Designing a nanobody against an Arthrobacter DUF2695 protein

A phenylalanine at the end of a helix is the landmark of this site, with a short loop just beyond it and two more helices nearby. The target is a DUF2695 domain-containing protein from Arthrobacter, possibly just one domain of it. All structures and binding effects described here are inferred by computation, and none has been measured.

Target sequence: MDDQQVPDIEGQLRLLSDQLTLPKPGECLLCYTYRMLEFGCNGLIWARHYRDLMAPRATGLEARLAAKGGYCDCEIFANGYEPNADLWDPGGYCAEHQPDPLPPCQQVRRGSTQPCRLWRPRWRPPGGRVYRWW

Starting nanobody: EVQLQASGGGFVQPGGSLRLSCAASGATFGVLIMGWFRQAPGKEREFVSAIFRHSDSPHYYADSVKGRFTISRDNSKNTVYLQMNSLRAEDTATYYCAWAALENPGDTKVYWGQGTQVTVSS

Co-folded model of the target and the binder:
Amino acid sequence: MDDQQVPDIEGQLRLLSDQLTLPKPGECLLCYTYRMLEFGCNGLIWARHYRDLMAPRATGLEARLAAKGGYCDCEIFANGYEPNADLWDPGGYCAEHQPDPLPPCQQVRRGSTQPCRLWRPRWRPPGGRVYRWW
Amino acid sequence: EVQLQASGGGFVQPGGSLRLSCAASGATFGVLIMGWFRQAPGKEREFVSAIFRHSDSPHYYADSVKGRFTISRDNSKNTVYLQMNSLRAEDTATYYCAWAALENPGDTKVYWGQGTQVTVSS
């Protein structure tokens, strides 16, 4: 006997949701997290989800993101990283400009939590210098 | 804790049009999928249309409604719409909206609206 129509529909929606939230093959942490922000920001949910699936040995990820001011997924971009302007421009201040969409991820090696070349660390003033440990 | 309000149903003659709305209130973090389903008396609930929250979403339709129904969304208002044109008697049903939202990674919860009645009759 098959499931009732409502439970079957809910199971199909859950399966589709899992597929929508998977990292793409070779996708870097930042490209994944950036595109997931359309679904919202609540702590480091997306960054941790990426780590758990793609880089499970990166147990220091939260501390490294926090060192760049990334205490939630949106702060990773507000404080820690910015688009590499040599490659794309997600938008200006002019109301007539449309932001460039995120280009295809330039990919990273399996197990990496490093950004691809679409991203660069934000500059910090003297006395707040960022040390790279990865 | 998403609460959904479906509206816009009514009584219409064949060939007519209706526009359904489904507005969400409460916390909308993690909403991934917004969809429409319908159930006629004595029949199983069936898929009608769906759209994803992200900006590149395809628009999905059941074969029986393709070309007649159009799904759209306004994420700033947490609302999804279903424009129903060229209505037929077989479209008569209670229409339900459903939103799938991520509670935690791998833990998706589905929220249902109360439904709105659509009746197509001469």
């Amino acid at each position: 006997m098959d499931d009732q129509q409502v439970p079957d529909i809910e199971g199909q929606l859950r399966l589709l949701s899992d597929q929508l939230t998977l990292p793409k093959p070779g996708e870097c942490l930042l490209c994944y997290t950036y595109r997931m922000l359309e679904f919202g920001c609540n702590g480091l949910i997306w960054a941790r989800h990426y780590r758990d699936l793609m880089a499970p040995r990166a147990t220091g990820l939260e501390a490294r993101l926090a060192a760049k001011g990334g205490y939630c997924d949106c702060e990773i971009f507000a404080n820690g990283y910015e688009p590499n302007a040599d490659l794309w421009d997600p938008g200006g201040y002019c109301a007539e400009h449309q932001p460039d969409p995120l280009p295809p991820c330039q990919q990273v090696r399996r197990g990496s939590t490093q950004p691809c070349r679409l991203w660069r660390p934000r500059w910090r003033p003297p006395g707040g210098r960022v040390y790279r440990w990865w | 804790e998403v609460q959904l309000q479906a509206s816009g149903g009514g009584f219409v003659q064949p060939g007519g049009s209706l526009r359904l709305s489904c507005a969400a209130s409460g916390a909308t973090f993690g909403v991934l999928i917004m969809g429409w389903f319908r159930q006629a008396p004595g029949k199983e609930r069936e898929f009608v249309s769906a759209i994803f929250r992200h900006s590149d979403s395809p628009h999905y339709y059941a074969d029986s409604v393709k070309g007649r129904f159009t799904i759209s969304r306004d994420n700033s208002k947490n609302t999804v719409y279903l424009q129903m044109n060229s209505l037929r008697a077989e479209d008569t049903a209670t229409y339900y909206c459903a939103w799938a939202a991520l509670e935690n990674p791998g833990d998706t919860k589905v929220y249902w609206g109360q439904g709105t009645q659509v009746t197509v009759s001469s």

Residues are numbered sequentially along each chain, not by an antibody scheme. Each variant makes one or more swaps in the nanobody and is compared with the baseline, the best design so far.

1. What does G30N do in CDR1? The binder's Gly30 has no side chain and makes a backbone-to-backbone hydrogen bond with target Phe39. Result: Predicted binding is reduced, and the baseline stays. The variant cannot be placed on the target with confidence, so there are no new contacts to interpret. In these surroundings, the loop may have trouble accommodating a side chain.

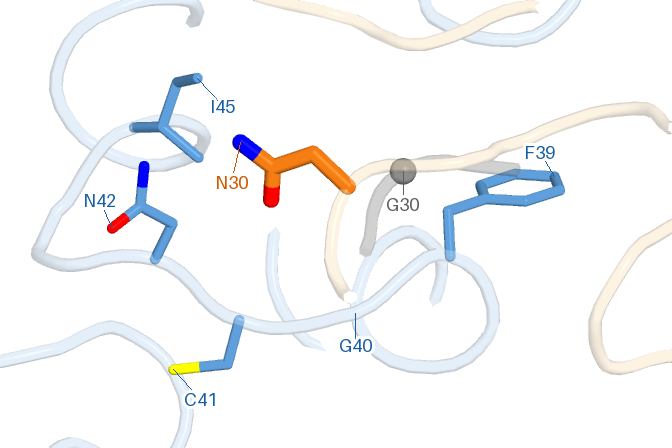
G30N beside target Phe39, Gly40, Cys41, Asn42 and Ile45, with the old side chain gray, the new one orange and target residues blue, as in all close-ups. Only one of the repeated predictions is pictured each time, with dashes for its possible hydrogen bonds; a bond that most other predictions lack is treated as absent in the text.

2. How does F52I fare in CDR2? The binder's Phe52 rests against target Leu16 and Leu20. Result: Predicted binding is improved, and F52I joins the baseline. Ile52 keeps Leu20, gives up Leu16 and reaches Phe39. A compact, branched side chain probably fits between these hydrophobic target residues better than a flat ring does.

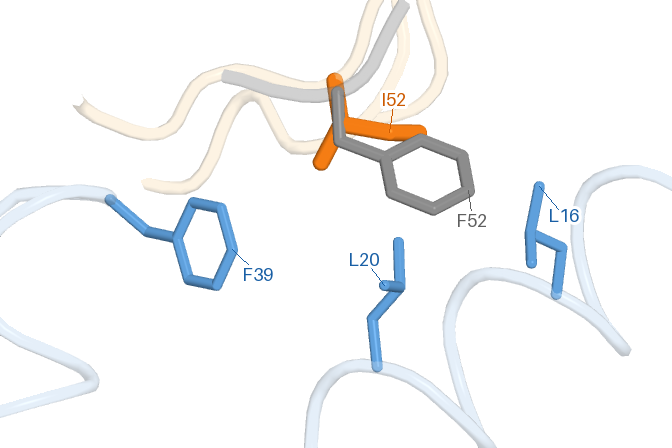
F52I with target Leu16, Leu20 and Phe39.

3. What happens with F29Y? The binder's Phe29, in CDR1, lies against target Gly40, Cys41, Asn42, Ile45 and Trp46. Result: The swap reduces predicted binding and is dropped. Tyr29 retains only Asn42, although in CDR3 Leu102 gains target Ile45 and the Gly106 backbone hydrogen-bonds to target His49. The added hydroxyl may be hard to bury, pushing the ring out of place.

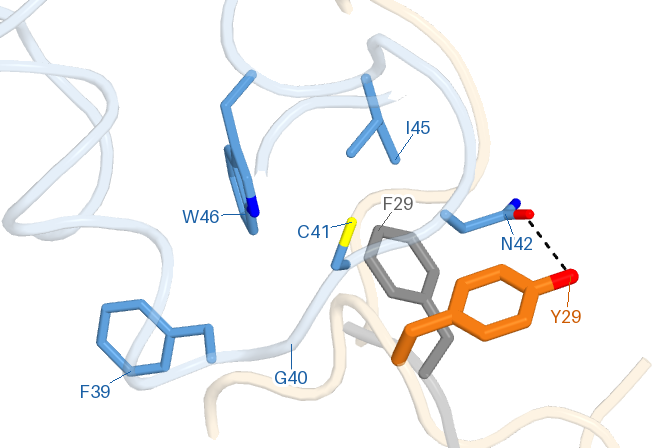
F29Y with target Phe39, Gly40, Cys41, Asn42, Ile45 and Trp46.

4. What comes of L32F+I52V? In CDR1, the binder's Leu32 contacts target Ser17, Thr21 and Phe39, while its Ile52 contacts Leu20 and Phe39. Result: Predicted binding is greatly reduced, and neither swap is kept. No reliable binding arrangement emerges. A ring at 32 could crowd the area around Phe39, or valine at 52 could leave a gap, but the two effects cannot be separated.

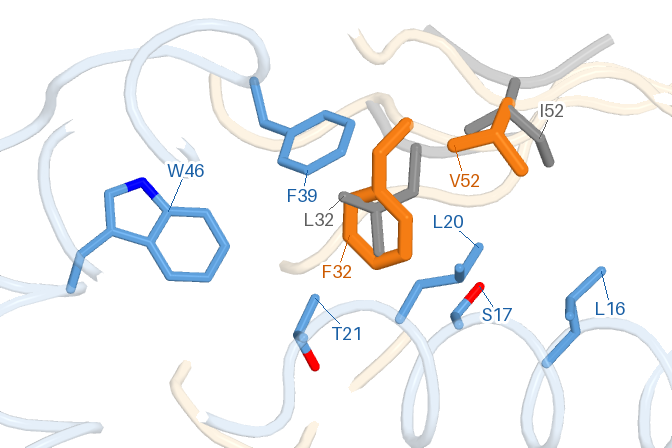
L32F+I52V with target Leu16, Ser17, Leu20, Thr21, Phe39 and Trp46.

5. How does the interface respond to G30D? The binder's Gly30 is still hydrogen-bonded to the backbone of target Phe39. Result: With aspartate, predicted binding is reduced, so glycine stays. Asp30 only grazes Phe39, and the neighboring Phe29 loses target Gly40, Asn42 and Ile45. A negative charge beside this hydrophobic patch may displace the loop.

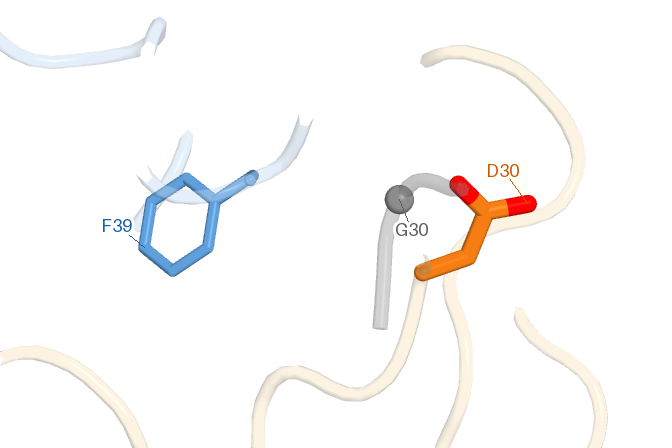
G30D with target Phe39.

6. What is the effect of T108E in CDR3? The binder's Thr108 sits against target Arg14 and Ser17, hydrogen-bonding to Arg14 through its backbone and also to Ser17. Result: Predicted binding is sharply reduced, and the swap is discarded. The model finds no dependable placement for the variant. Glutamate could in principle pair with Arg14, but it may be too long for a spot so close to the helix.

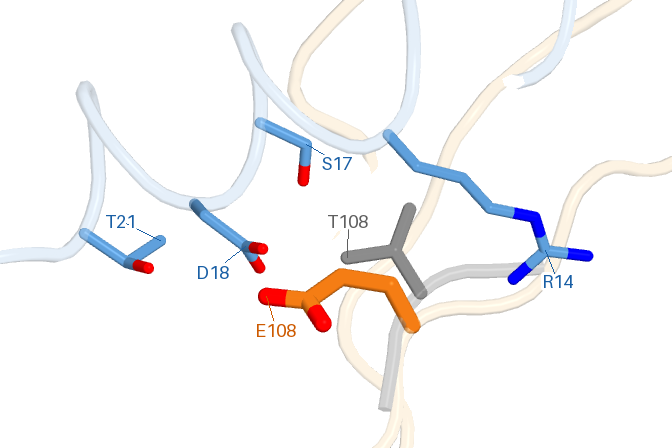
T108E with target Arg14, Ser17, Asp18 and Thr21.

7. What about T108N? This puts a neutral amide in place of the same binder threonine, which nestles against target Arg14 and Ser17 and hydrogen-bonds to both. Result: Again predicted binding is greatly reduced, and Thr108 remains. The docking is uncertain here too. Since charged and neutral replacements both fare badly, threonine's short, branched shape and its hydroxyl are probably what suit the position.

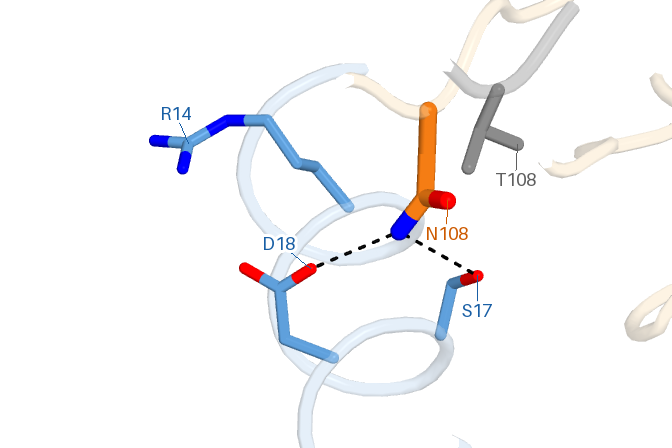
T108N with target Arg14, Ser17 and Asp18.

8. What does H54K+V110I do? The binder's His54, in CDR2, touches target Glu38, and its Val110, in CDR3, touches Glu10 and Leu13. Result: The pair improves predicted binding, and both swaps enter the baseline. Lys54 lies against Phe39, while Ile110 adds Arg14 to valine's contacts. Elsewhere, binder Arg53 hydrogen-bonds to the Phe39 backbone and Leu102 gains Ile45 and His49, though Phe29 loses Gly40 and Thr108 loses its bond to Ser17. Lysine's long carbon chain and isoleucine's extra carbon could each add packing, so neither can be given the credit alone.

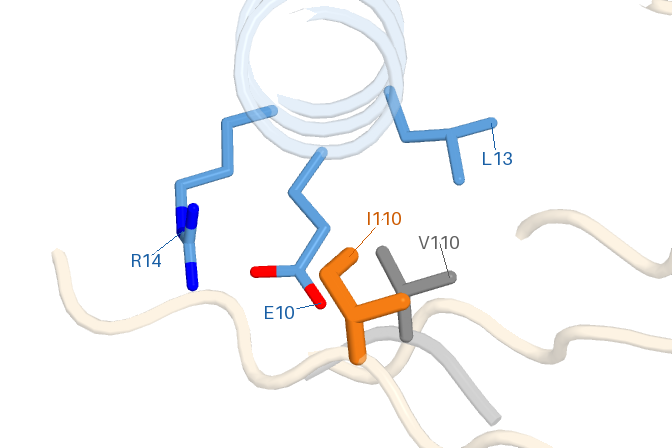
V110I with target Glu10, Leu13 and Arg14.

9. How does I33L compare? The binder's Ile33, in CDR1, covers target Leu13, Leu16, Ser17 and Leu20 along one face of a helix. Result: Predicted binding is reduced, and isoleucine is retained. Leu33 keeps only Leu16. Binder Arg53 loses its bond to Phe39, Leu102 loses His49, and Pro105 trades Arg48 for Ile45. The two side chains are the same size, so the position of the branch likely determines the fit.

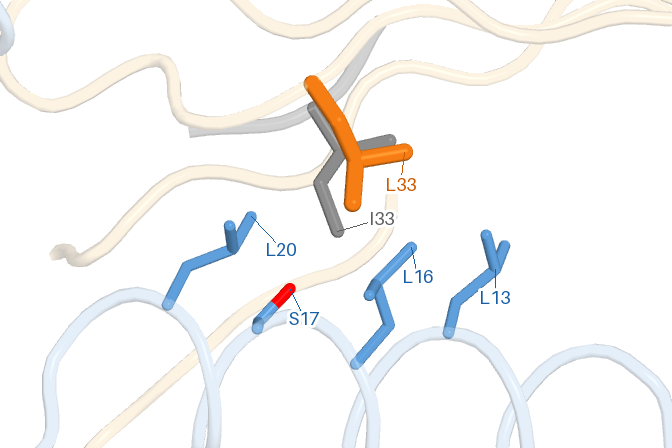
I33L with target Leu13, Leu16, Ser17 and Leu20.

10. What follows from F29L? In the present baseline, the binder's Phe29 contacts target Asn42 and Ile45. Result: Predicted binding is essentially unchanged, and the baseline stands. Leu29 touches only Asn42. Binder Thr108 regains its bond to Ser17, while the backbone bonds from Gly30 to Phe39 and from Ser55 to Glu38 disappear. The ring appears dispensable here, even though tyrosine was less well tolerated in an earlier baseline.

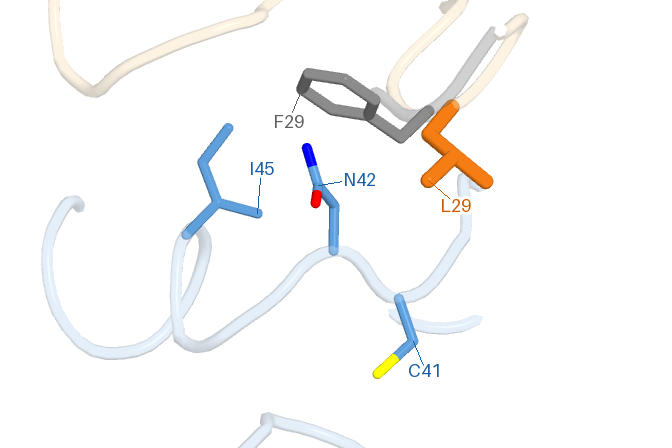
F29L with target Cys41, Asn42 and Ile45.

11. What happens when I52F restores the original residue? The binder's Ile52 contacts target Leu20 and Phe39. Result: A large reduction in predicted binding follows, so Ile52 stays. The ring returns to Leu16 and Leu20 and leaves Phe39. Binder Ile33 loses Leu13, Leu102 loses Ile45 and Arg53 loses its bond to Phe39, while Phe29 recovers Gly40 and Thr108 its bond to Ser17. Isoleucine is thus preferred in both backgrounds, perhaps because the bulkier ring shifts how the whole nanobody sits.

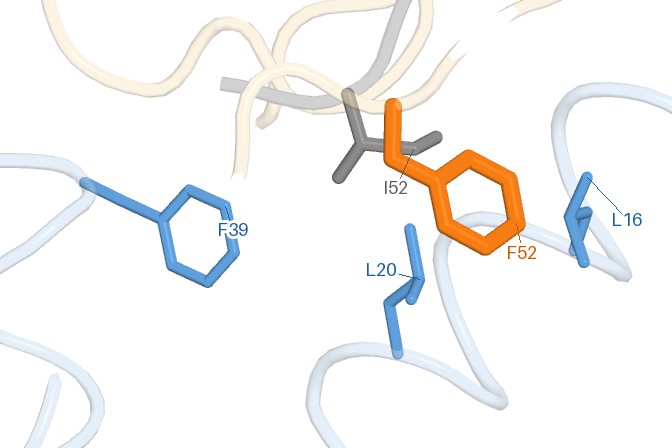
I52F with target Leu16, Leu20 and Phe39.

12. What does V31I bring to CDR1? The binder's Val31 makes only glancing contact with target Phe39. Result: The swap leaves predicted binding about the same and is not adopted. Ile31 is just as peripheral, suggesting that the extra carbon finds nothing to fill. Binder Arg53 loses its bond to Phe39 and Ser55 its backbone bond to Glu38, without evident cost.

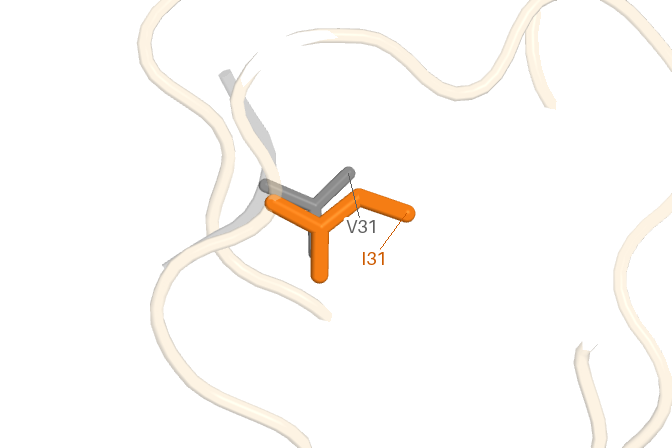
V31I, with no target residue near enough to be drawn.

13. How does F29T+I110H fare? The binder's Phe29 touches target Asn42 and Ile45, and its Ile110 lies along Glu10, Leu13 and Arg14. Result: Predicted binding is greatly reduced, and the baseline holds. No trustworthy complex is obtained. Both swaps replace a hydrophobic side chain with a more polar one, which could weaken packing, but either or both may be responsible.

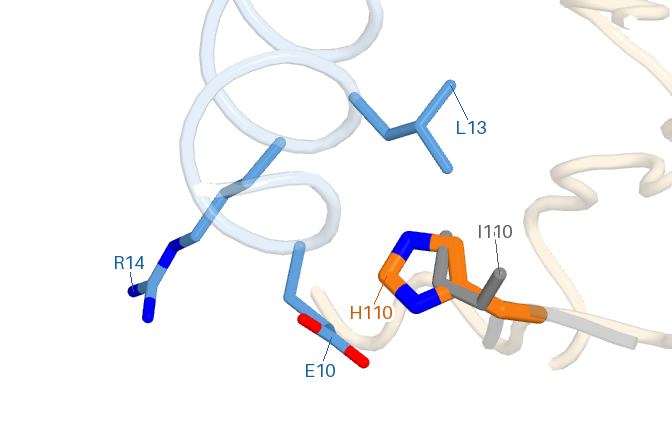
I110H with target Glu10, Leu13 and Arg14.

14. What does N104D do in CDR3? The binder's Asn104 has no consistent contact with the target. Result: There is no clear change in predicted binding, and asparagine stays. Asp104 just brushes target Ile45 and Arg48. Its charge is probably too loosely placed to form a useful salt bridge with the arginine.

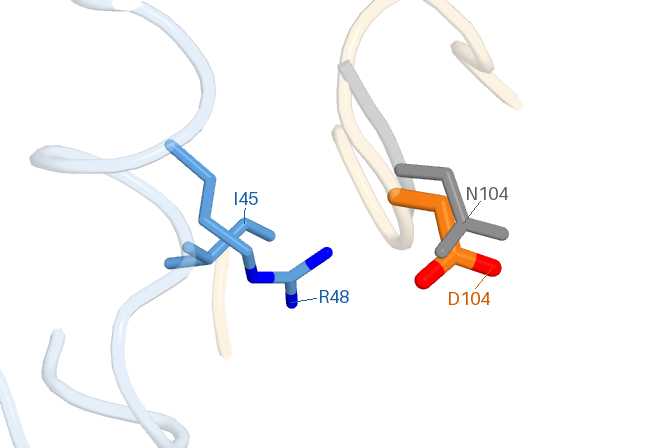
N104D with target Ile45 and Arg48.

15. What does G30N do in a baseline carrying F52I+H54K+V110I? As before, the binder's Gly30 makes a backbone hydrogen bond with target Phe39. Result: This time predicted binding is improved, and the swap is kept. Asn30 rests against target Gly40 and Trp46 and hydrogen-bonds to the Cys41 backbone. Binder Val31 takes over the backbone bond to Phe39, and Thr108 regains its bond to Ser17. The same swap reduced predicted binding in the starting design, so the intervening changes may have positioned CDR1 to use the amide.

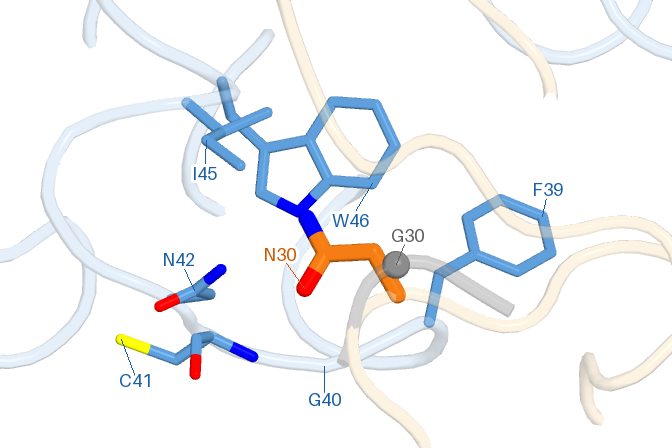
G30N with target Phe39, Gly40, Cys41, Asn42, Ile45 and Trp46.

The best design overall is G30N+F52I+H54K+V110I. Its predicted binding is greatly improved over the start, and its interface is modelled with confidence.

Final nanobody: EVQLQASGGGFVQPGGSLRLSCAASGATFNVLIMGWFRQAPGKEREFVSAIIRKSDSPHYYADSVKGRFTISRDNSKNTVYLQMNSLRAEDTATYYCAWAALENPGDTKIYWGQGTQVTVSS

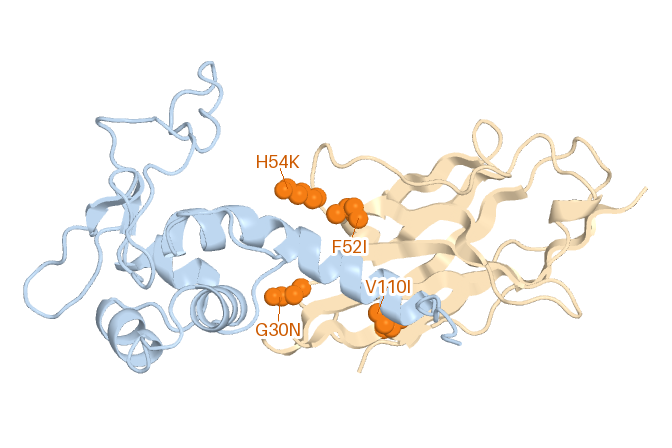
The final complex, with the target pale blue, the binder pale orange and side chains that differ from the start shown as orange spheres.

What does this target want from a binder? The predictions favor closely fitted aliphatic side chains over target Phe39 and the helix face running from Leu13 to Thr21. Binder Leu32, Ile33 and Ile52 form this core, with isoleucine preferred to leucine at 33 and to phenylalanine at 52. Lys54 against Phe39 and Ile110 against Glu10 and Leu13 are favored as a pair.

Around the core, the predictions favor small polar residues placed to make hydrogen bonds: binder Thr108 at target Arg14 and Ser17, and Asn30 at the Cys41 backbone, the latter only with the other retained swaps present. Binder Ser55 bonds to Glu38, Leu102 and Pro105 cover the helix from Ile45 to His49, and framework Phe37, Arg45 and Trp112 meet Ile9, though none of these positions was varied.

Leucine at 29, isoleucine at 31 and aspartate at 104 make little predicted difference. The models argue against tyrosine at 29, aspartate at 30, glutamate or asparagine at 108, and the combinations L32F+I52V and F29T+I110H.